# Designing a nanobody against a strand-rich face of CheW

The site treated here poses a mixed chemical problem. Greasy side chains lie among charged ones, and strands and loops expose backbone groups that can accept or offer hydrogen bonds. A binder has to cover the greasy parts, satisfy the polar ones and avoid setting like charges against each other.

The target is the chemotaxis protein CheW from Catenovulum agarivorans, possibly a single domain of it. CheW is the adaptor that links bacterial chemoreceptors to the kinase CheA. The binder is a nanobody, which reaches the target through its three variable loops, CDR1, CDR2 and CDR3. No binding was measured for this document: structures and outcomes alike are computed.

Target sequence: MNKWVAFLINDTRYCCNIQQIKEVIPYSACNPFPGSNEYAEGILNIRGEIITIISGEKLLCDKNITQQNNILIIENDRQERIGLTVDKVDRIVEFDPAEIDTGVDTTSPNTTWVIGTINDANDLTVVVDFADLAAQQSSEVE

Starting nanobody: QVQLQESGGGLVQPGGSLRLSCAASGTNIEIYNMGWYRQAPGKERELVASIDLHDNIKYAESVEGRFTISRDNVKNTLYLQMNSLKPEDTAMYYCRDVDGDSWGQGTQVTVSS

Predicted complex (target, then binder):
Amino acid sequence: MNKWVAFLINDTRYCCNIQQIKEVIPYSACNPFPGSNEYAEGILNIRGEIITIISGEKLLCDKNITQQNNILIIENDRQERIGLTVDKVDRIVEFDPAEIDTGVDTTSPNTTWVIGTINDANDLTVVVDFADLAAQQSSEVE
Amino acid sequence: QVQLQESGGGLVQPGGSLRLSCAASGTNIEIYNMGWYRQAPGKERELVASIDLHDNIKYAESVEGRFTISRDNVKNTLYLQMNSLKPEDTAMYYCRDVDGDSWGQGTQVTVSS
């Protein structure tokens, strides 16, 4: 089943395959962690696990102006986890990866994580792949 | 604003069954880790069952095999089917996003002979 979690950052709609998302939680203010990368907001203790939280707006839009209401807990195949703040999670949508338009024309300022777009009922949705996000954005695992 | 409304409680004899419902508005429950909690008189609220966006389900040991959590994403409704009810299951039952801070009014389940 091809399910995707749709979310909003700075009026842009994104989606990520549900297999990359461990869970969605309400936003919580992070404990600051100085000296981490430019996207890091800090860390959170989530049920005994310390998880690095990064700003989705900075990562995908190179901005820091909107209020975030959710954190996506992204998990890779090695169970490495990172939290990504987003403005709001919308819903789960279903489409085949073959429907993704893999052209270079996207509205996202940062295209590092973008694999394409999909047109869903007059809304252009930017499709992202976060498979490597936790490994690339975290200096320490365990 | 998220609102959750529990229903389906009542008085039932031991061994009986009930189905609880939790109608949600203001959010899509399919994206969250949703749970049923209960609070017996003089006790703290405890998680009874949960289901997440991946359909991973957890049960408290005391109810496993007797209770079934499910959801209907079209109706945006969470369910708890309770079979083989025991007096120990008597409590006020609540539904909630496990990671949230909102509580509904609850629905009373009373199991007595």
């Amino acid at each position: 089943m091809n399910k995707w979690v749709a979310f909003l950052i700075n009026d842009t709609r994104y989606c990520c395959n549900i297999q990359q998302i461990k869970e969605v939680i309400p936003y919580s203010a992070c404990n600051p962690f100085p000296g981490s990368n430019e996207y890091a907001e800090g860390i959170l203790n989530i049920r005994g696990e310390i998880i690095t939280i990064i700003s989705g707006e900075k990562l995908l839009c190179d901005k820091n102006i909107t209020q975030q209401n959710n954190i996506l807990i992204i998990e890779n195949d090695r169970q490495e986890r990172i939290g990504l703040t987003v403005d709001k999670v919308d819903r789960i949508v279903e489409f085949d990866p073959a429907e993704i338009d893999t052209g270079v024309d996207t509205t996202s300022p940062n295209t590092t994580w973008v694999i394409g777009t999909i047109n869903d009922a007059n809304d252009l949705t930017v499709v992202v792949d976060f498979a490597d996000l936790a490994a690339q954005q975290s200096s320490e695992v365990e | 604003q998220v609102q959750l409304q529990e229903s389906g409680g009542g008085l039932v004899q031991p061994g009986g069954s009930l189905r609880l419902s939790c109608a949600a508005s203001g959010t899509n429950i399919e994206i969250y880790n949703m749970g049923w909690y209960r609070q017996a008189p003089g006790k703290e609220r405890e998680l009874v069952a949960s289901i997440d966006l991946h359909d991973n389900i957890k049960y408290a040991e005391s109810v496993e095999g007797r209770f079934t959590i499910s959801r209907d994403n079209v109706k945006n409704t969470l369910y708890l089917q309770m079979n083989s009810l025991k007096p120990e299951d008597t409590a006020m039952y609540y539904c909630r996003d496990v990671d949230g801070d909102s509580w509904g009014q609850g629905t009373q389940v009373t199991v007595s002979s």

Residues are numbered sequentially along each chain, not by an antibody scheme.

In the starting model, E30 and I31 of CDR1 lay against the target's I92, with I31 also touching V89 and R91. Y32 met the target's V24. In CDR2, L53 and H54 both sat on the target's I18. In CDR3, D99 paired with the target's R47 but lay close to its E23, which is also negative. This design was the first baseline.

## Round 1: E30V, I31W and H54W

Three mutations were made together. In CDR1, E30 hydrogen-bonded to the backbone of the target's I92 and packed against that residue, while I31 covered V89, R91 and I92. In CDR2, H54 rested on I18 and hydrogen-bonded to the backbone of I21. Carrying E30V, I31W and H54W, the binder was predicted to form a far weaker interaction than the baseline's, so the starting design stayed the baseline. The model did not settle on a reliable placement for the new side chains. Valine cannot make E30's side-chain hydrogen bond, which may have contributed, but the three effects cannot be separated.

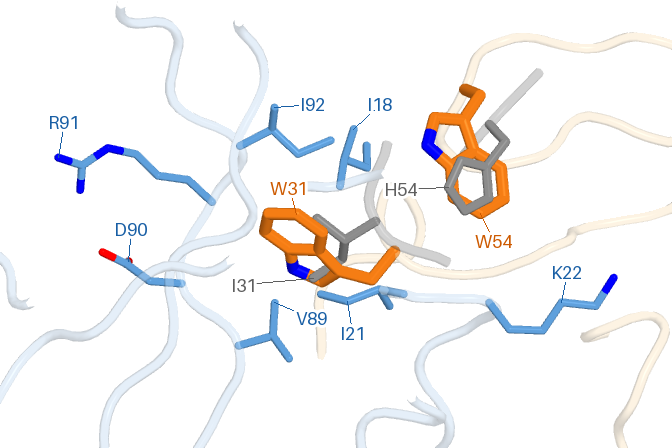
Close-up of I31W and H54W near the target's I18, I21, V89, R91 and I92, with old side chains gray, new ones orange and target residues blue. Each close-up shows one of several predicted models, with close polar atoms joined by dashes; some don't hold up in repeat predictions, and the text doesn't count them.

## Round 2: D99L

D99, in CDR3, formed a salt bridge with the target's R47, touched I25 and sat near the like-charged E23. In the D99L variant, the interaction with the target was predicted to be about as strong as before, and the baseline did not change. L99 packed against I25 and R47. Losing the salt bridge was probably offset by removing the negative charge near E23 and placing a greasy side chain on I25.

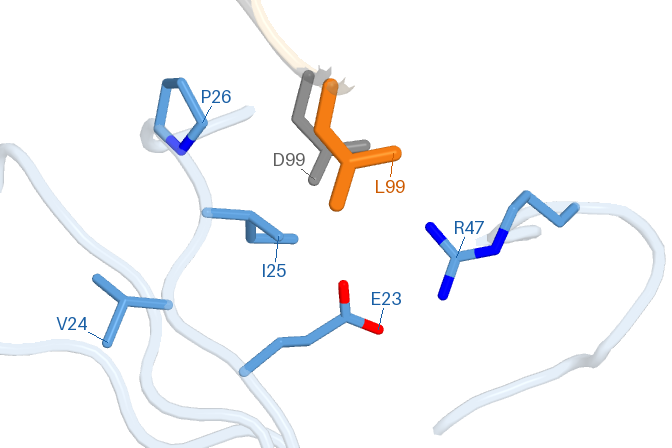
Close-up of D99L near the target's E23, I25 and R47.

## Round 3: L53G

L53, in CDR2, packed against the target's I18. Here's the takeaway for L53G: predicted binding deteriorated badly, and the baseline stood. No dependable contact could be read for G53. Glycine has no side chain to cover I18, which is the likeliest reason.

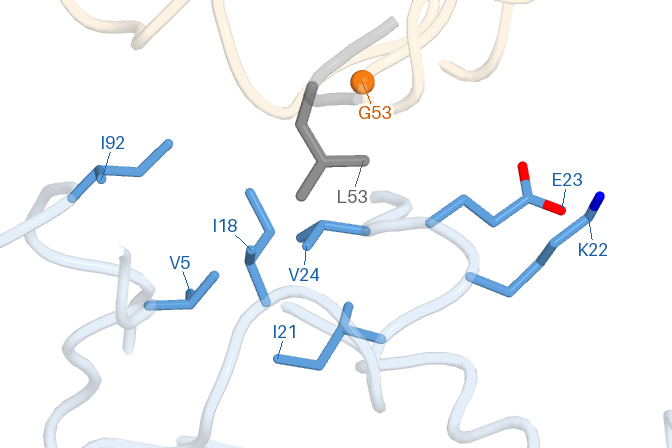
Close-up of L53G near the target's I18, I21, V24 and I92.

## Round 4: D97I

D97, in CDR3, only grazed the target's P26. Honestly, the D97I mutant looked like an improvement in the predictions, and it became the new baseline. I97 packed properly against P26, and the binder's Y32 gained contacts with I25 and P26, although D99 lost its contact with I25. A greasy side chain probably suits the proline better than a charged one.

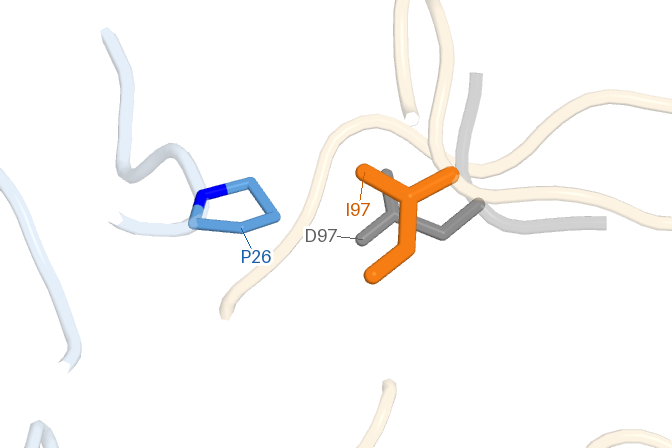
Close-up of D97I near the target's P26.

## Round 5: D99L and D101S

D99L was tried again, now beside I97 and together with D101S. D99 still had its salt bridge with the target's R47, while D101, also in CDR3, had no steady contact with the target. Carrying D99L and D101S, the binder was predicted to form a stronger interaction than the baseline's, and both mutations were carried forward. L99 packed against I25 and R47, and S101 remained without a steady contact. Covering I25 may have helped, but D99L alone had changed little in the earlier background, so the gain cannot be assigned to either mutation.

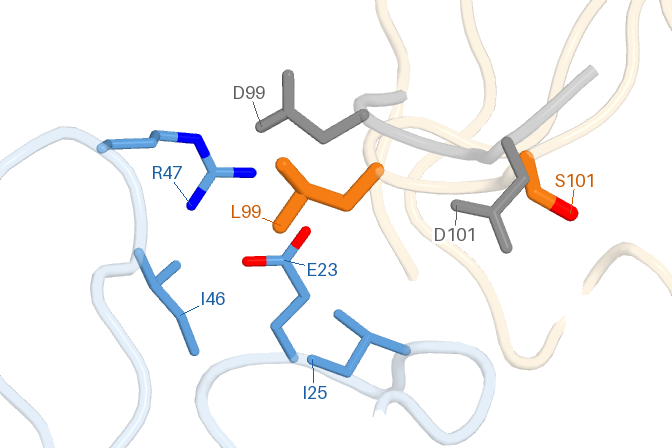
Close-up of D99L and D101S near the target's E23, I25, I46 and R47.

## Round 6: I31V, Y32F and G100A

In CDR1, I31 packed against the target's V89 and R91, and Y32 touched V24 and I25 while hydrogen-bonding to N70. In CDR3, G100 came only marginally near P26. In the I31V, Y32F and G100A variant, the interaction with the target was predicted to be strengthened, and all three mutations joined the baseline. V31 kept both of its predecessor's contacts. F32 lost the hydrogen bond and the touch on I25, but packed against V24 and N70. A100 was still at the margin of P26. These contacts do not explain the gain, which belongs to the trio as a whole.

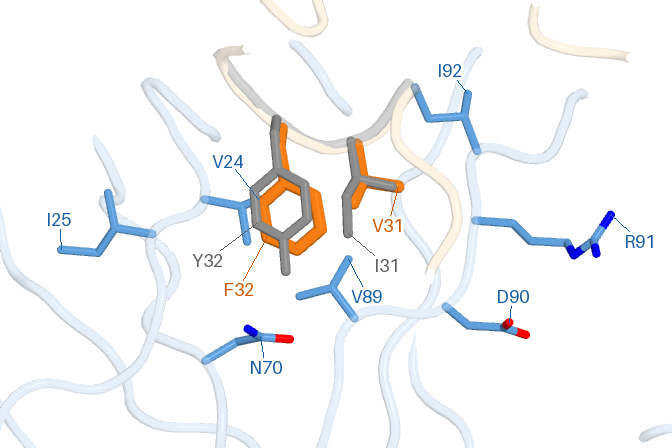
Close-up of I31V and Y32F near the target's V24, N70, V89 and R91.

## Round 7: L53F, H54F and L99G

L53 and H54 both covered the target's I18, with H54 also hydrogen-bonded to the backbone of I21. L99 packed against I25. Here's the takeaway for L53F, H54F and L99G: predicted binding fell sharply, and the baseline was kept. F53 spread over I18, I21, K22, E23 and I92, and F54 stayed on I18 without the hydrogen bond. G99 hardly reached I25 or P26, while F32 let go of N70 and N33 of E23. The lost hydrogen bond and the thinner cover on I25 are plausible costs, though their shares are unknown.

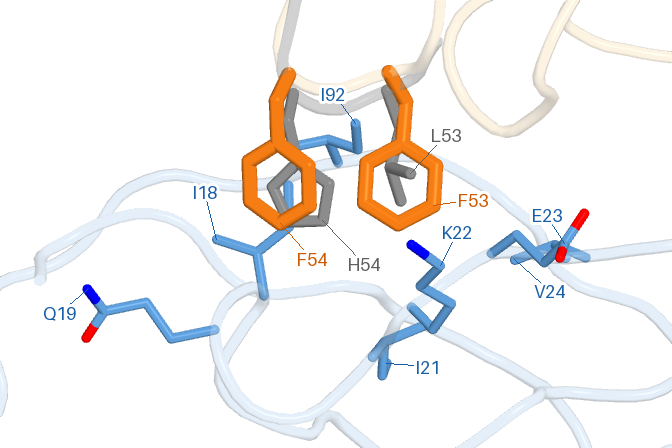
Close-up of L53F and H54F near the target's I18, I21, K22, E23 and I92.

## Round 8: N28R and E30M

Both positions are in CDR1. N28 hydrogen-bonded to the backbone of the target's D90, and E30 did the same with I92 while packing against it. Honestly, the N28R and E30M mutant looked like a large step backward in the predictions, and the baseline held. R28 only skimmed D90 and R91, and M30 still packed against I92 but without a hydrogen bond. Losing E30's polar contact probably hurt, although the pair leaves the blame shared.

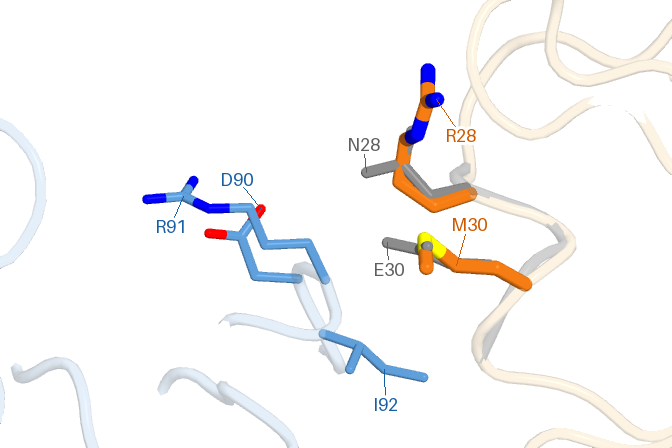
Close-up of E30M and N28R near the target's D90, R91 and I92.

## Round 9: L53F

This round isolated one mutation from round 7. L53 again started on the target's I18. Carrying L53F, the binder was predicted to form a far weaker interaction than the baseline's, which was retained. F53 touched V5, I18, I21, E23 and V24, while N33 lost its contact with E23. The wider contact does not explain the loss; perhaps the bulkier ring fits poorly here.

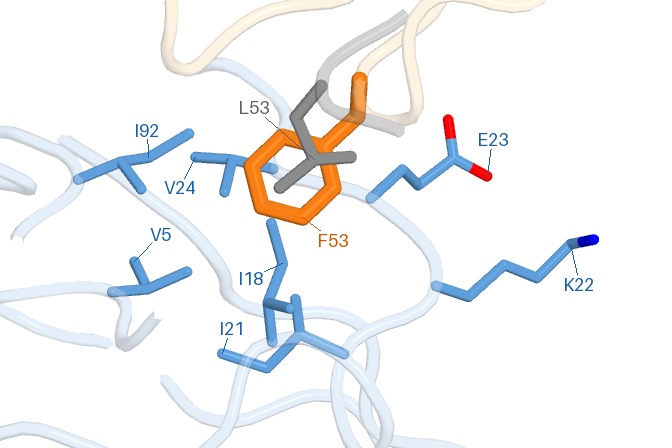
Close-up of L53F near the target's V5, I18, I21, E23 and V24.

## Round 10: L53W

The same leucine, packed on I18, was exchanged for the largest aromatic side chain. In the L53W variant, the interaction with the target was predicted to be weakened, and the baseline remained. W53 reached V5, I18, I21, E23, V24 and I92, but H54 lost its hydrogen bond to the backbone of I21. That loss, perhaps caused by the bulk next door, may have outweighed the added contact.

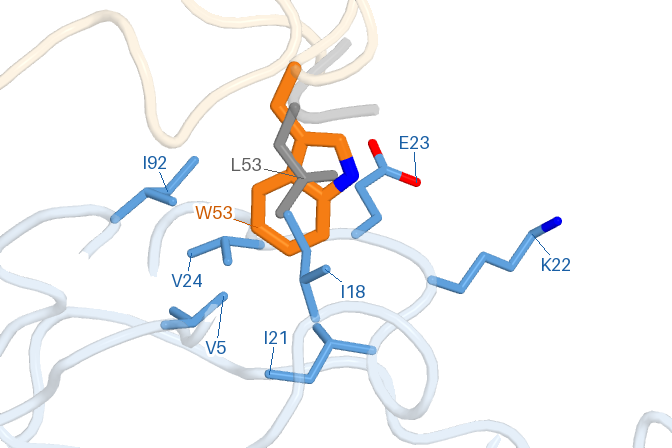
Close-up of L53W near the target's V5, I18, I21, E23, V24 and I92.

## Round 11: L53Y, I97V and L99I

L53 covered the target's I18, I97 covered P26 and L99 covered I25. Here's the takeaway for L53Y, I97V and L99I: predicted binding deteriorated severely, leaving the baseline in place. None of the three new side chains had a placement firm enough to interpret, so the contacts offer no explanation and no single mutation can be blamed.

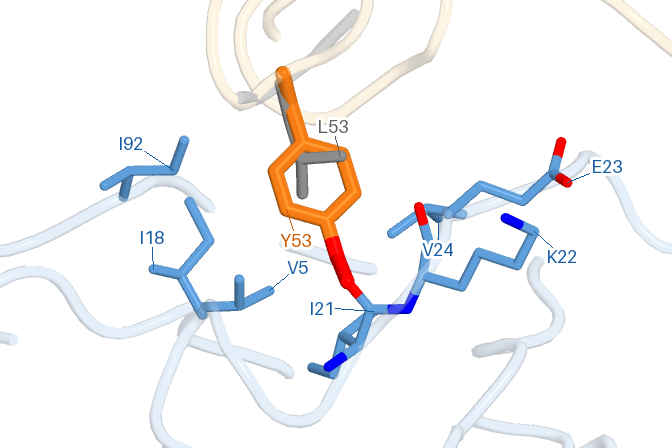
Close-up of L53Y near the target's I18, I21, V24 and I92.

## Round 12: F32G, L53N and H54W

F32 packed against the target's V24 and N70, L53 against I18, and H54 against I18 with its hydrogen bond to I21. Honestly, the F32G, L53N and H54W mutant looked like a major step backward by prediction, and the baseline was unchanged. The model again gave no trustworthy contacts for the new residues. Glycine and asparagine offer less greasy surface than the residues they replaced, which may be part of the reason.

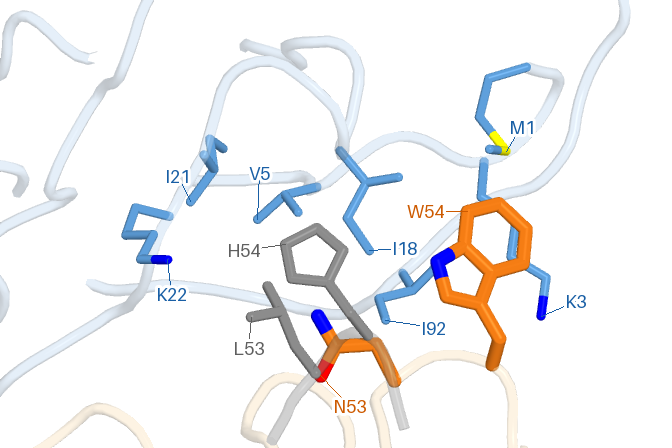
Close-up of L53N and H54W near the target's K3, V5, I18, I21 and I92.

## Round 13: N33I, L53V and A100L

N33, in CDR1, touched the target's E23. L53 sat on I18, and A100 just brushed P26. Carrying N33I, L53V and A100L, the binder was predicted to form a much weaker interaction than the baseline's, which stayed. Yet I33 still met E23, V53 still met I18, and L100 packed more fully against P26. The contacts do not account for the drop.

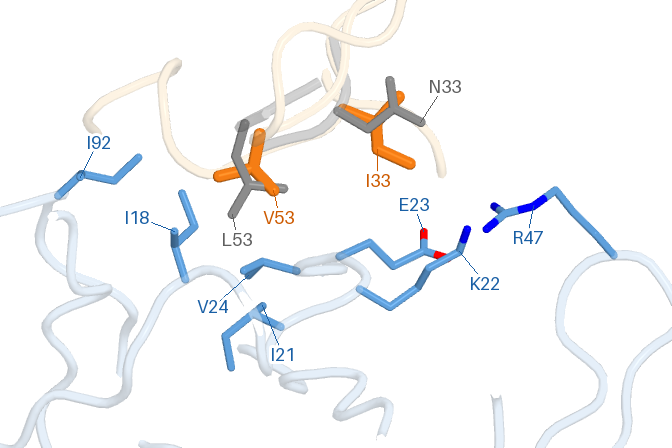
Close-up of L53V and N33I near the target's I18, I21, E23 and V24.

## Round 14: E30Y

E30 packed against the target's I92 and hydrogen-bonded to its backbone. In the E30Y variant, the interaction with the target was predicted to be weakened, so the baseline was kept. Y30 stayed on I92 and hydrogen-bonded to K3 instead, and V31 gained a contact with I92. However, N28 lost its hydrogen bond to the backbone of D90. The new bond to K3 probably did not make up for losing the one to I92.

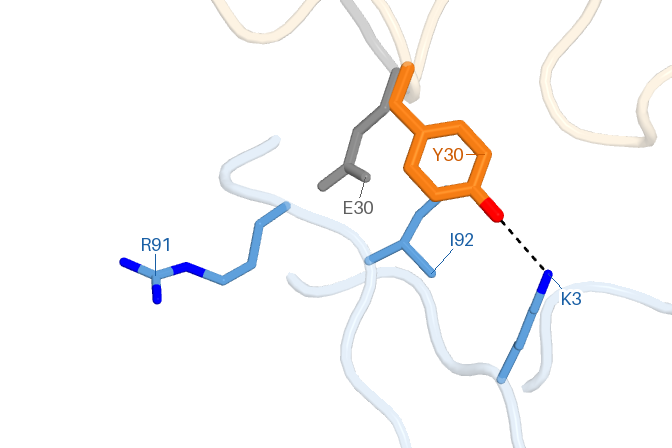
Close-up of E30Y near the target's K3, R91 and I92.

## Round 15: N28Y

N28 hydrogen-bonded to the backbone of the target's D90. Here's the takeaway for N28Y: predicted binding held about steady, and the baseline was not replaced. Y28 gave up that bond and packed against R91, a contact that probably compensated.

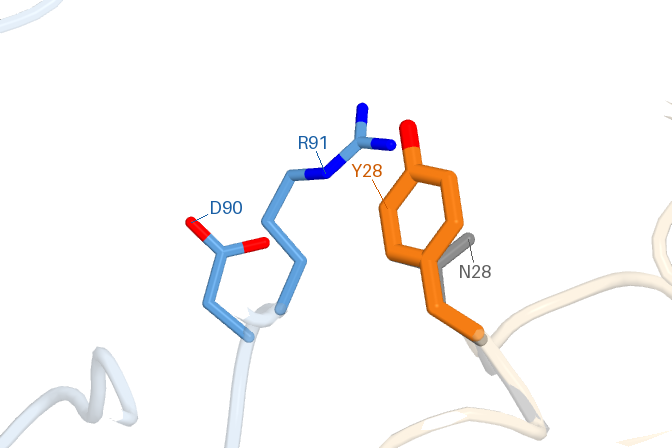
Close-up of N28Y near the target's D90 and R91.

## Round 16: L99K

L99 packed against the target's I25. Honestly, the L99K mutant looked like a step backward in the predictions, and the baseline stood. K99 lay against R47, putting two positive charges close together, and N33 lost its contact with E23. Repulsion from R47 and the uncovered I25 are the likely reasons.

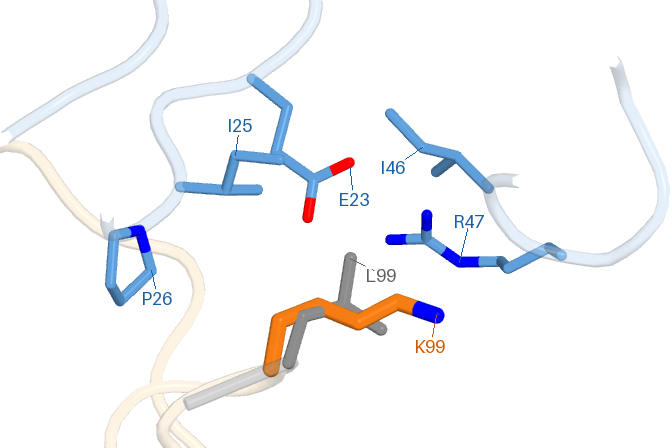
Close-up of L99K near the target's E23, I25 and R47.

## The final design

The best design overall was the baseline set in round 6. It carries I31V, Y32F, D97I, D99L, G100A and D101S, and its predicted binding is far stronger than the starting design's.

Final nanobody: QVQLQESGGGLVQPGGSLRLSCAASGTNIEVFNMGWYRQAPGKERELVASIDLHDNIKYAESVEGRFTISRDNVKNTLYLQMNSLKPEDTAMYYCRIVLASSWGQGTQVTVSS

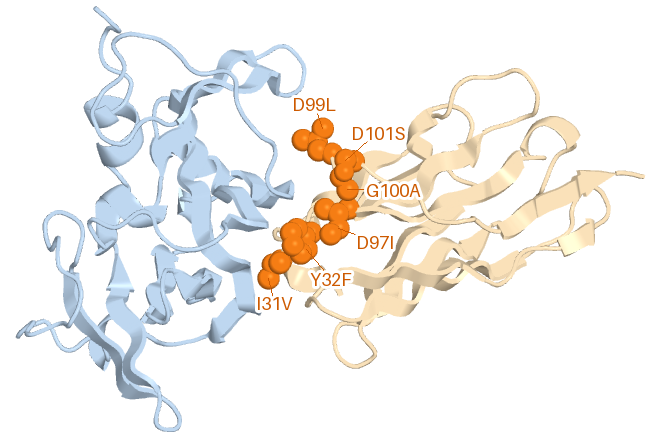
The whole final complex, with the target pale blue, the binder pale orange and the side chains that differ from the start shown as orange spheres.

## What this target wants from a binder

The predictions favor leucine at 53, set against the target's I18. Glycine, phenylalanine and tryptophan each lost on their own, and valine, tyrosine and asparagine lost in company. Touching more of the target did not rescue the aromatic replacements, so contact alone is a poor guide here.

Position 30 favors glutamate, whose side chain hydrogen-bonds to the backbone of I92. Tyrosine was worse alone, and valine and methionine appeared only in losing groups. H54 seems worth keeping for its similar bond to I21, though its replacements were never tested alone. N28 looks more flexible, since tyrosine served about as well.

In CDR3, a greasy residue at 97 suits P26, with isoleucine the supported choice. Leucine at 99 covers I25, and a positive charge there, facing R47, is best avoided. V31, F32 and A100 are worth keeping together, because their benefit was never divided, and S101 is likewise unproven by itself.